A tyrosine on a β-strand of the target, flanked by hydrophobic and basic side chains, marks the site addressed here. The target is a copper amine oxidase-like N-terminal domain-containing protein from Lentisphaera, possibly represented by just one domain.

Target sequence: MRKNILIFALLSALSFSCINTPANLKNEEGQYVARNGKVIVHLDKQATDLFYPSLKYLADDLGAQITYSSKTKLAMQGKLDKGYEVSIELEQKLKSVCEVRVYSSRHKKPNDILSNQVISELLPLLQ

Starting design, a 65-residue minibinder: QSVDVPAVRRFARRHRHSPRAVLRLLQALHRFFSRATARAGGEGAERLKKERVSIRLDVLEIADS

In silico complex, binder last:
Amino acid sequence: MRKNILIFALLSALSFSCINTPANLKNEEGQYVARNGKVIVHLDKQATDLFYPSLKYLADDLGAQITYSSKTKLAMQGKLDKGYEVSIELEQKLKSVCEVRVYSSRHKKPNDILSNQVISELLPLLQ
Amino acid sequence: QSVDVPAVRRFARRHRHSPRAVLRLLQALHRFFSRATARAGGEGAERLKKERVSIRLDVLEIADS
């Protein structure tokens, strides 16, 4: 009994340890993956060059209804049916490094599956 | 060739608890629709884009269930 309770408590603590998503997280197959609904990728690109291609992807390829976009903030959001939402943020970290952040949710809960799909489809369009 | 929607849905239901299998299914659908859209062009491409959105949502919803 007591050992089983300790094991459950430890496993629960490990689940919460993934609150922050590291950049360029990949699975064993080398694919970028989300954690807590968020996937973060670094590209040798200028964030201002990536804004409209990302917005076009969200509207045209993903088919989301754009609910927010700001070229000044380099951020955009879209909604899909069935409670899905996707946010994309771009940030110039260094002169040669743009950080692309994708966050997805369903009914306001983080959704890794959609973020994994979005990043796999978006990145080829940004390179 | 066209997408066998019932087969895609059955695969998604069978493998819904495997994030890798679901991602591979979504990537396979993406490859299929990208090629089909490029071949079709025009109005055919627009219809295929709508179909892609619809089946993607079906797969996502099944995986979340």

The binder's third helix lies against this tyrosine, Tyr84, and the target's nearby Lys82, Arg106, Ile113 and Leu114. Its second helix runs from the target's acidic Glu28–Glu29 loop to Gln117 and Glu121. All structures and outcomes below come from computational prediction, and none is measured in an assay. Each mutant changes one binder residue and is compared with the template, the best design so far.

The first mutant, Asp64Glu, lowers predicted affinity sharply. Glutamate retains aspartate's hydrogen bonds to the target's Tyr84 and Asn111 and its salt bridge to Arg106, but the binder loses the Arg20 salt bridge and the Leu60 backbone hydrogen bond. Accommodating the extra methylene may strain the fit.

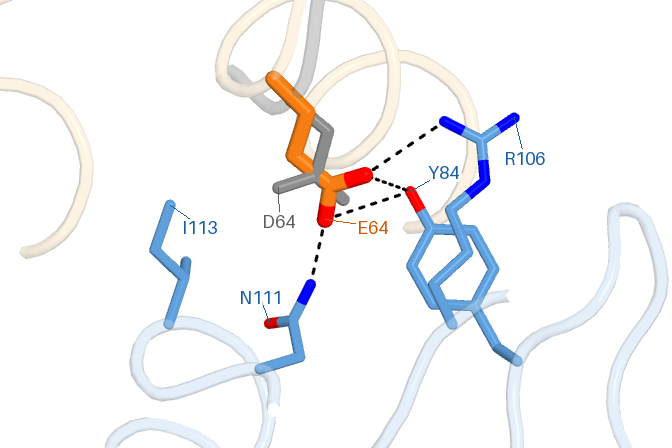
Asp64Glu beside the target's Tyr84, Arg106 and Asn111, with the old side chain gray, the new one orange and target residues blue. The close-ups each come from a single predicted structure, whose polar contacts are dashed; the description keeps to bonds found in a majority of the models.

With Val53Glu, predicted affinity falls steeply. Valine only grazes the target's Asp61, Leu62 and Gly63, whereas glutamate rests against Gly63. The likely cost is a negative charge placed near the target's own Asp60 and Asp61.

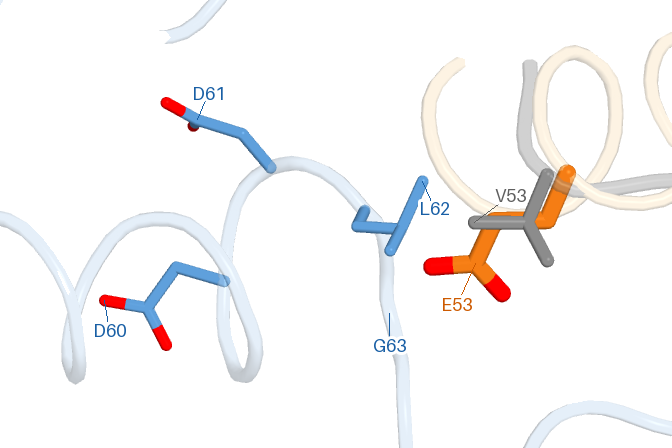
Val53Glu with the target's Asp60, Asp61, Leu62 and Gly63.

His30Lys brings a fall in predicted affinity. Lysine still lies against the target's Glu121 and adds a hydrogen bond to the Ser120 backbone, while the binder's Arg52 pairs with Glu121. These gains do not explain the result.

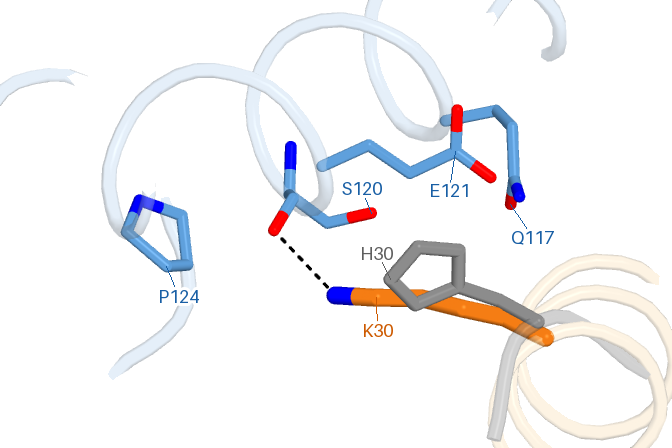
His30Lys near the target's Gln117, Ser120 and Glu121.

For Leu60Tyr, predicted affinity drops heavily. Leucine nestles among the target's Tyr84, Ile113 and Leu114, but the mutant has no reliably modelled pose. A large ring with a polar tip may not fit this hydrophobic patch.

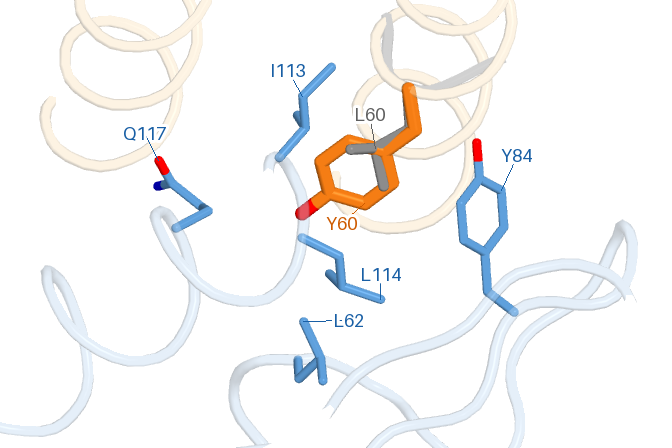
Leu60Tyr with the target's Tyr84, Ile113, Leu114 and Gln117.

Leu60Phe also causes a large fall in predicted affinity. Phenylalanine keeps leucine's contacts and reaches the target's Gln117 too. Since it lacks tyrosine's hydroxyl, the ring's bulk or shape is the likelier problem.

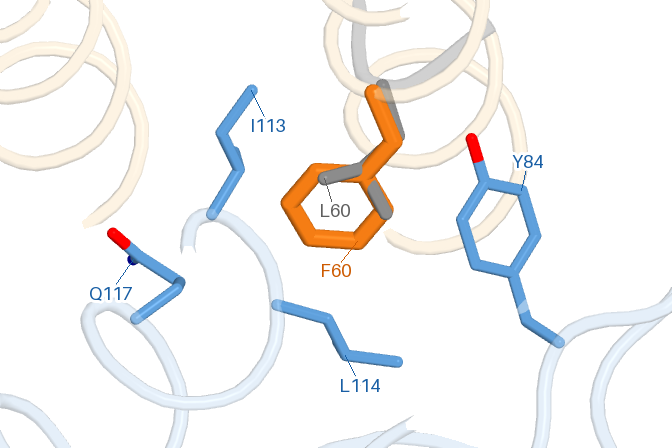
Leu60Phe among the target's Tyr84, Ile113, Leu114 and Gln117.

In the His30Pro mutant, predicted affinity falls sharply. Contact with the target's Glu121 almost disappears, and new polar interactions from the binder's Leu26 and Asp58 do not compensate. Proline has no backbone NH and probably distorts the second helix.

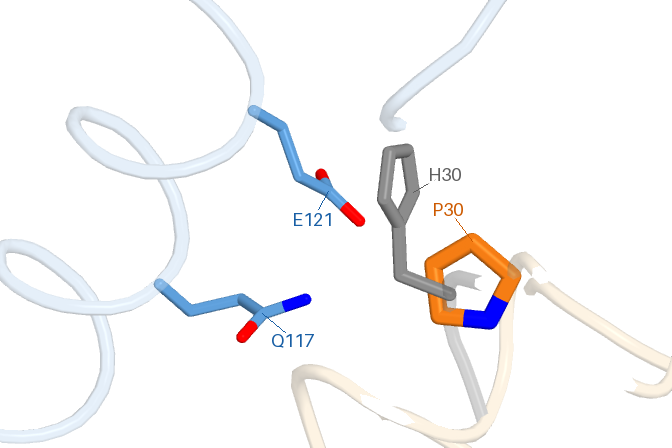
His30Pro opposite the target's Gln117 and Glu121.

Lys49Gly lowers predicted affinity. Lysine merely brushes the target's Asp60, and glycine makes no stable contact. The mutation may remove a longer-range attraction to this acidic region, or loosen the third helix through glycine's flexibility.

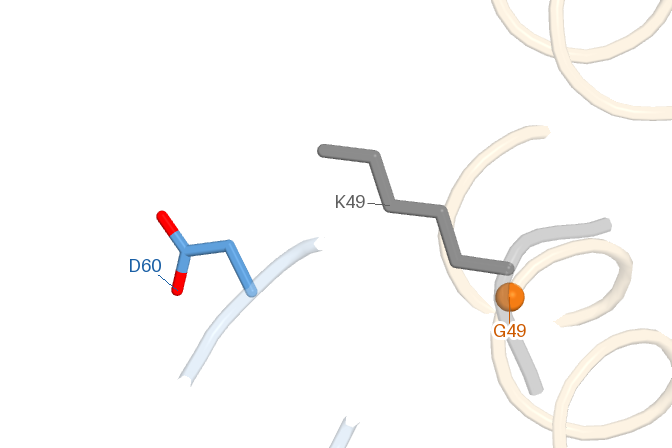
Lys49Gly near the target's Asp60.

With Glu61Tyr, predicted affinity declines. Glutamate forms salt bridges with the target's Lys82 and Arg106, whereas tyrosine only leans against them, and the binder's Asp64 loses its own bridge to Arg106. Packing seems a poor substitute for charge pairing here.

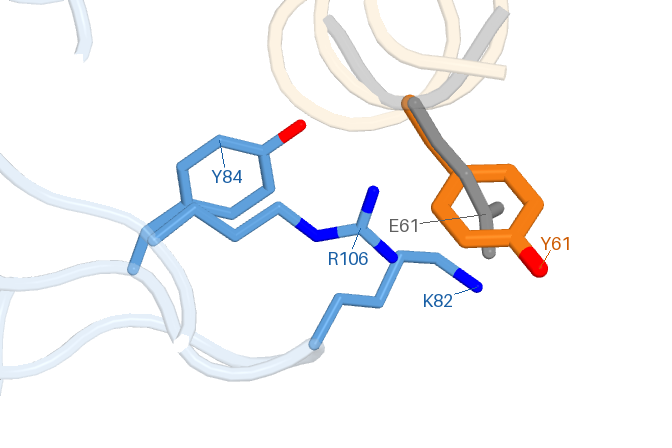
Glu61Tyr with the target's Lys82, Tyr84 and Arg106.

Leu57Lys sends predicted affinity steeply down. Leucine covers the target's Leu80 and Tyr84, while lysine leaves the binder's placement uncertain. Burying a charge against these largely nonpolar side chains is probably costly.

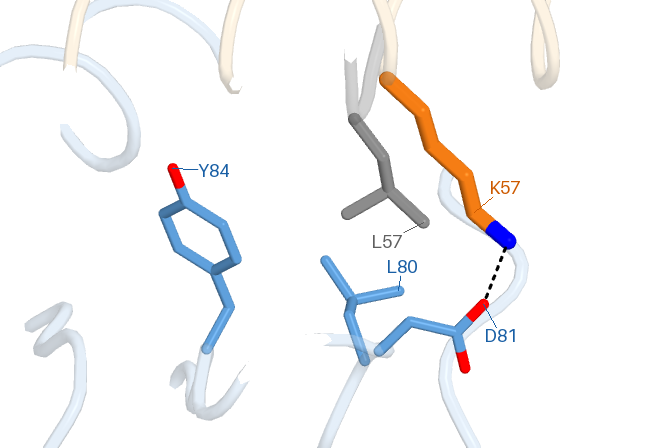
Leu57Lys beside the target's Leu80, Asp81 and Tyr84.

For Asp64Ala, predicted affinity rises. Alanine gives up aspartate's hydrogen bonds and salt bridge and simply rests on the target's Arg106. Two backbone-mediated hydrogen bonds disappear elsewhere, but the binder's Val22, Leu23 and His30 gain interactions with the target's Ile113, Gln117 and Glu121, respectively. Together with the glutamate result, this suggests that a small side chain lets the helices settle better. The mutant becomes the template.

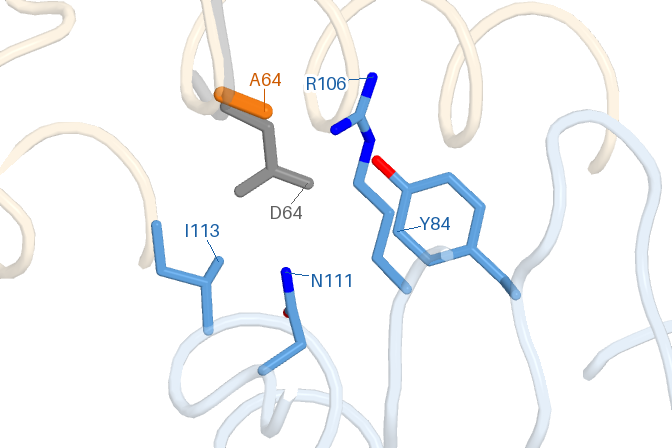
Asp64Ala with the target's Tyr84, Arg106 and Asn111.

Glu61Ile produces a severe fall in predicted affinity. In this template, glutamate hydrogen-bonds to the target's Tyr84 and supplies the only salt bridge to Arg106. Isoleucine's side chain can do neither, which may be why no dependable pose emerges.

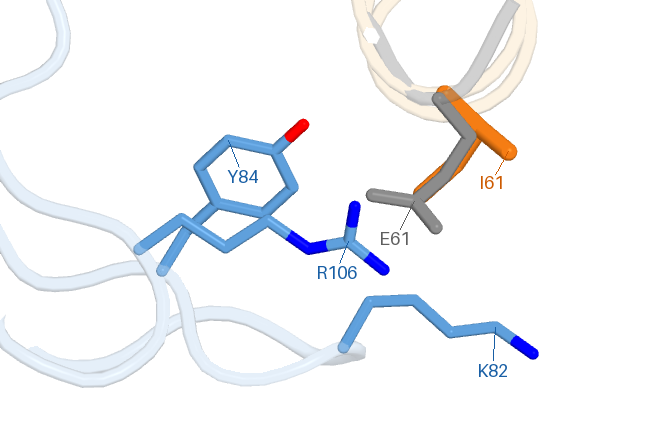
Glu61Ile near the target's Lys82, Tyr84 and Arg106.

Gln27Leu raises predicted affinity. A hydrogen bond to the target's Gln31 gives way to packing against Ser120, and the binder shifts, losing the Arg56 hydrogen bond to the target's Gln117 and the Leu60 contact with Leu114. The contacts offer no clear explanation, although leucine does favor helices. This mutation joins Asp64Ala in the template.

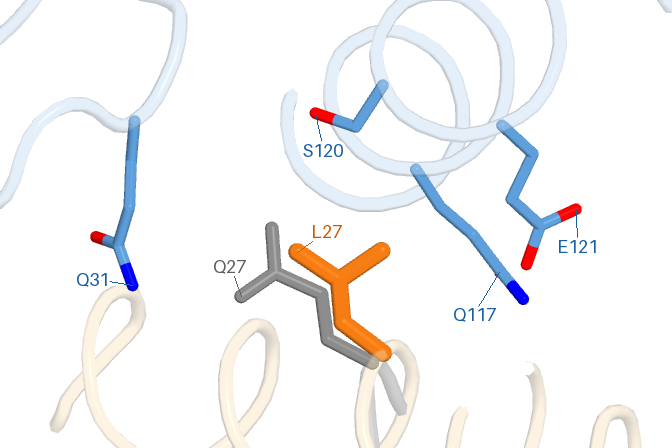
Gln27Leu with the target's Gln31, Gln117 and Ser120.

With Arg56Ala, predicted affinity is essentially unchanged. Arginine's contacts with the target's Leu62 and Gln117 vanish, but in the shifted pose the binder's Arg52 hydrogen-bonds to the backbone of the target's Asp61, and Arg20 meets Asn27. Arg56 thus appears dispensable, though the template is kept.

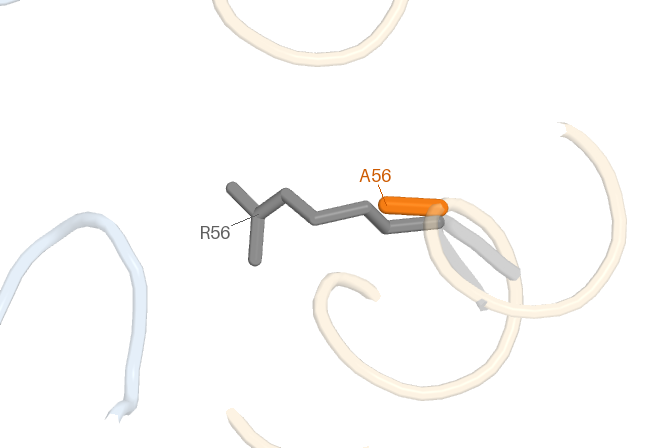
Arg56Ala, with the old binder overlaid on the new pose and no target residue near enough to draw.

In the Glu61Gln mutant, predicted affinity falls sharply. Glutamine still hydrogen-bonds to the target's Tyr84, but its link to Arg106 is only a hydrogen bond, and the binder moves so that Ala64 leaves Arg106. Because the two side chains are nearly identical in shape, the negative charge is probably what matters.

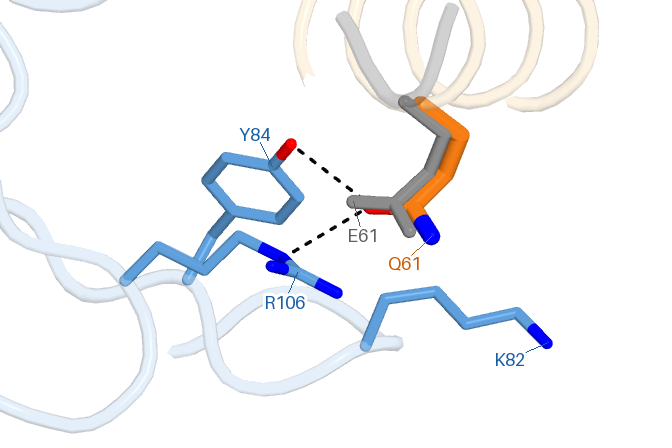
Glu61Gln beside the target's Lys82, Tyr84 and Arg106.

Arg56Leu gives a rise in predicted affinity. Leucine only skims the target's Leu62 and Gln117, but the pose changes: the binder's Arg20, Leu23 and Leu26 gain interactions with the target's Gln31, Ile113 and Gln117, respectively. Leu27 leaves Ser120, and Leu60 loses its backbone hydrogen bond. The benefit may lie in this reseating, with leucine providing nonpolar bulk that alanine lacks. The mutation is carried into the template.

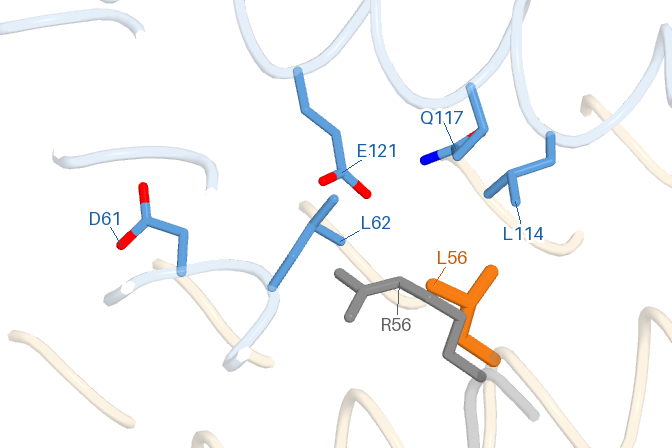
Arg56Leu with the target's Leu62, Leu114 and Gln117.

For Leu60Ile, predicted affinity falls. Isoleucine touches the same target residues, Tyr84, Ile113 and Leu114, yet the binder shifts. Its third helix gains contacts while Pro19 and Arg20 lose theirs with the target's Ile113 and Gln31. Branching nearer the backbone may be enough to tilt the binder.

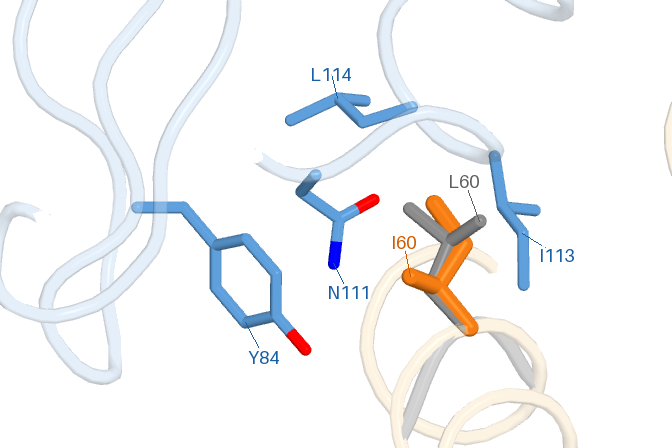
Leu60Ile near the target's Tyr84, Ile113 and Leu114, with the old binder overlaid on the new pose.

Leu23Ile leaves predicted affinity about level, and the template stands. Isoleucine keeps contact with the target's Gln31 and Asn116 but not with Ile113 or Gln117, so this position seems less particular about shape than position 60.

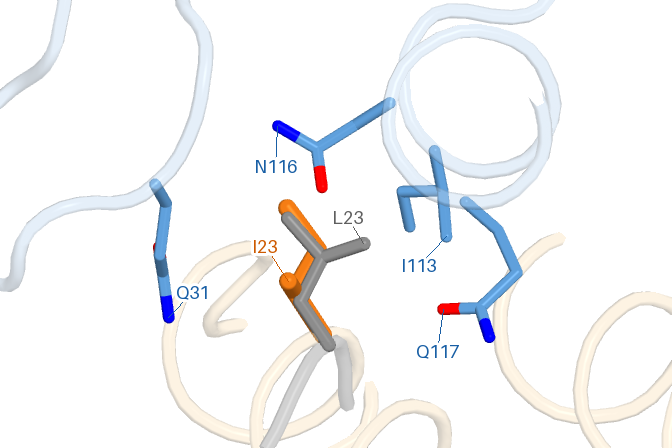
Leu23Ile among the target's Gln31, Ile113, Asn116 and Gln117.

Leu60Tyr, made now in the updated template, lowers predicted affinity greatly. Tyrosine hydrogen-bonds to the target's Gln117 but loses Ile113, and the displaced binder gives up interactions from Pro19, Arg20 and Leu26. Again, an aromatic ring appears too bulky for the space.

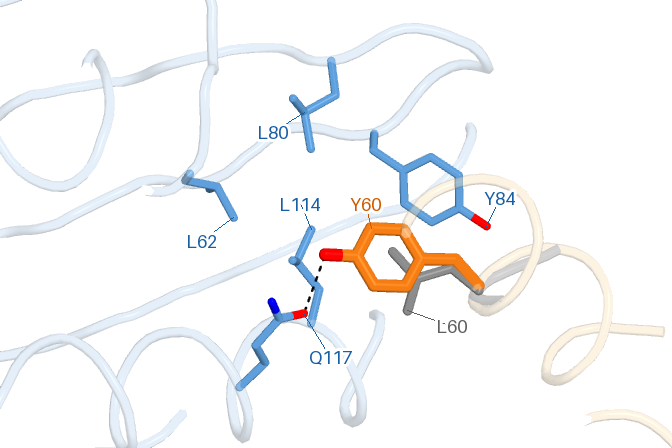
Leu60Tyr near the target's Tyr84, Leu114 and Gln117, with the old binder overlaid on the new pose.

The best design overall combines Gln27Leu, Arg56Leu and Asp64Ala. Its predicted affinity is far above that of the starting design, and its interface is modelled with confidence.

Final sequence: QSVDVPAVRRFARRHRHSPRAVLRLLLALHRFFSRATARAGGEGAERLKKERVSILLDVLEIAAS

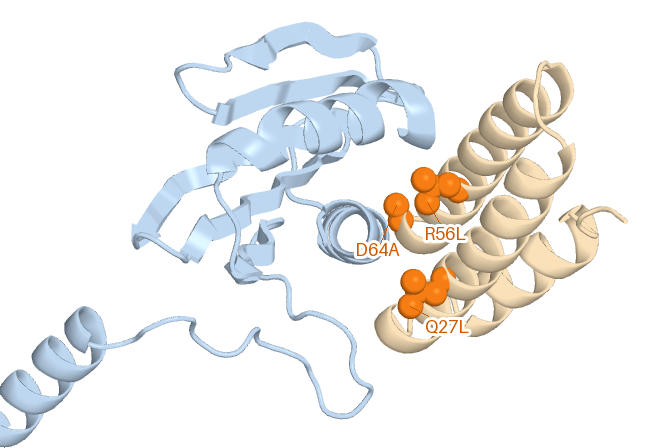
The final complex, with the target pale blue, the binder pale orange and the mutated side chains as orange spheres.

Against this target, the predictions favor a binder anchored around Tyr84 by three residues of the third helix. Leu57 and Leu60 supply aliphatic packing, with Leu60 also reaching the target's Ile113 and Leu114, and Glu61 supplies a negative charge for the target's Arg106. Alanine is preferred to either acid at position 64. Leucine is favored at 27 and 56, apparently indirectly, since neither makes substantial contact in the final model. On the second helix, leucine or isoleucine serves at 23, and His30 suits the target's Glu121 better than lysine or proline does. The binder's Arg20, Arg24 and Arg52 pair with target glutamates, although their importance is untested.

The predictions disfavor aromatic or β-branched residues at 60, a neutral residue at 61, lysine at 57, glutamate at 53 and glycine at 49. Overall, they reward side chains that let both helices sit against the target more than those that add a local hydrogen bond.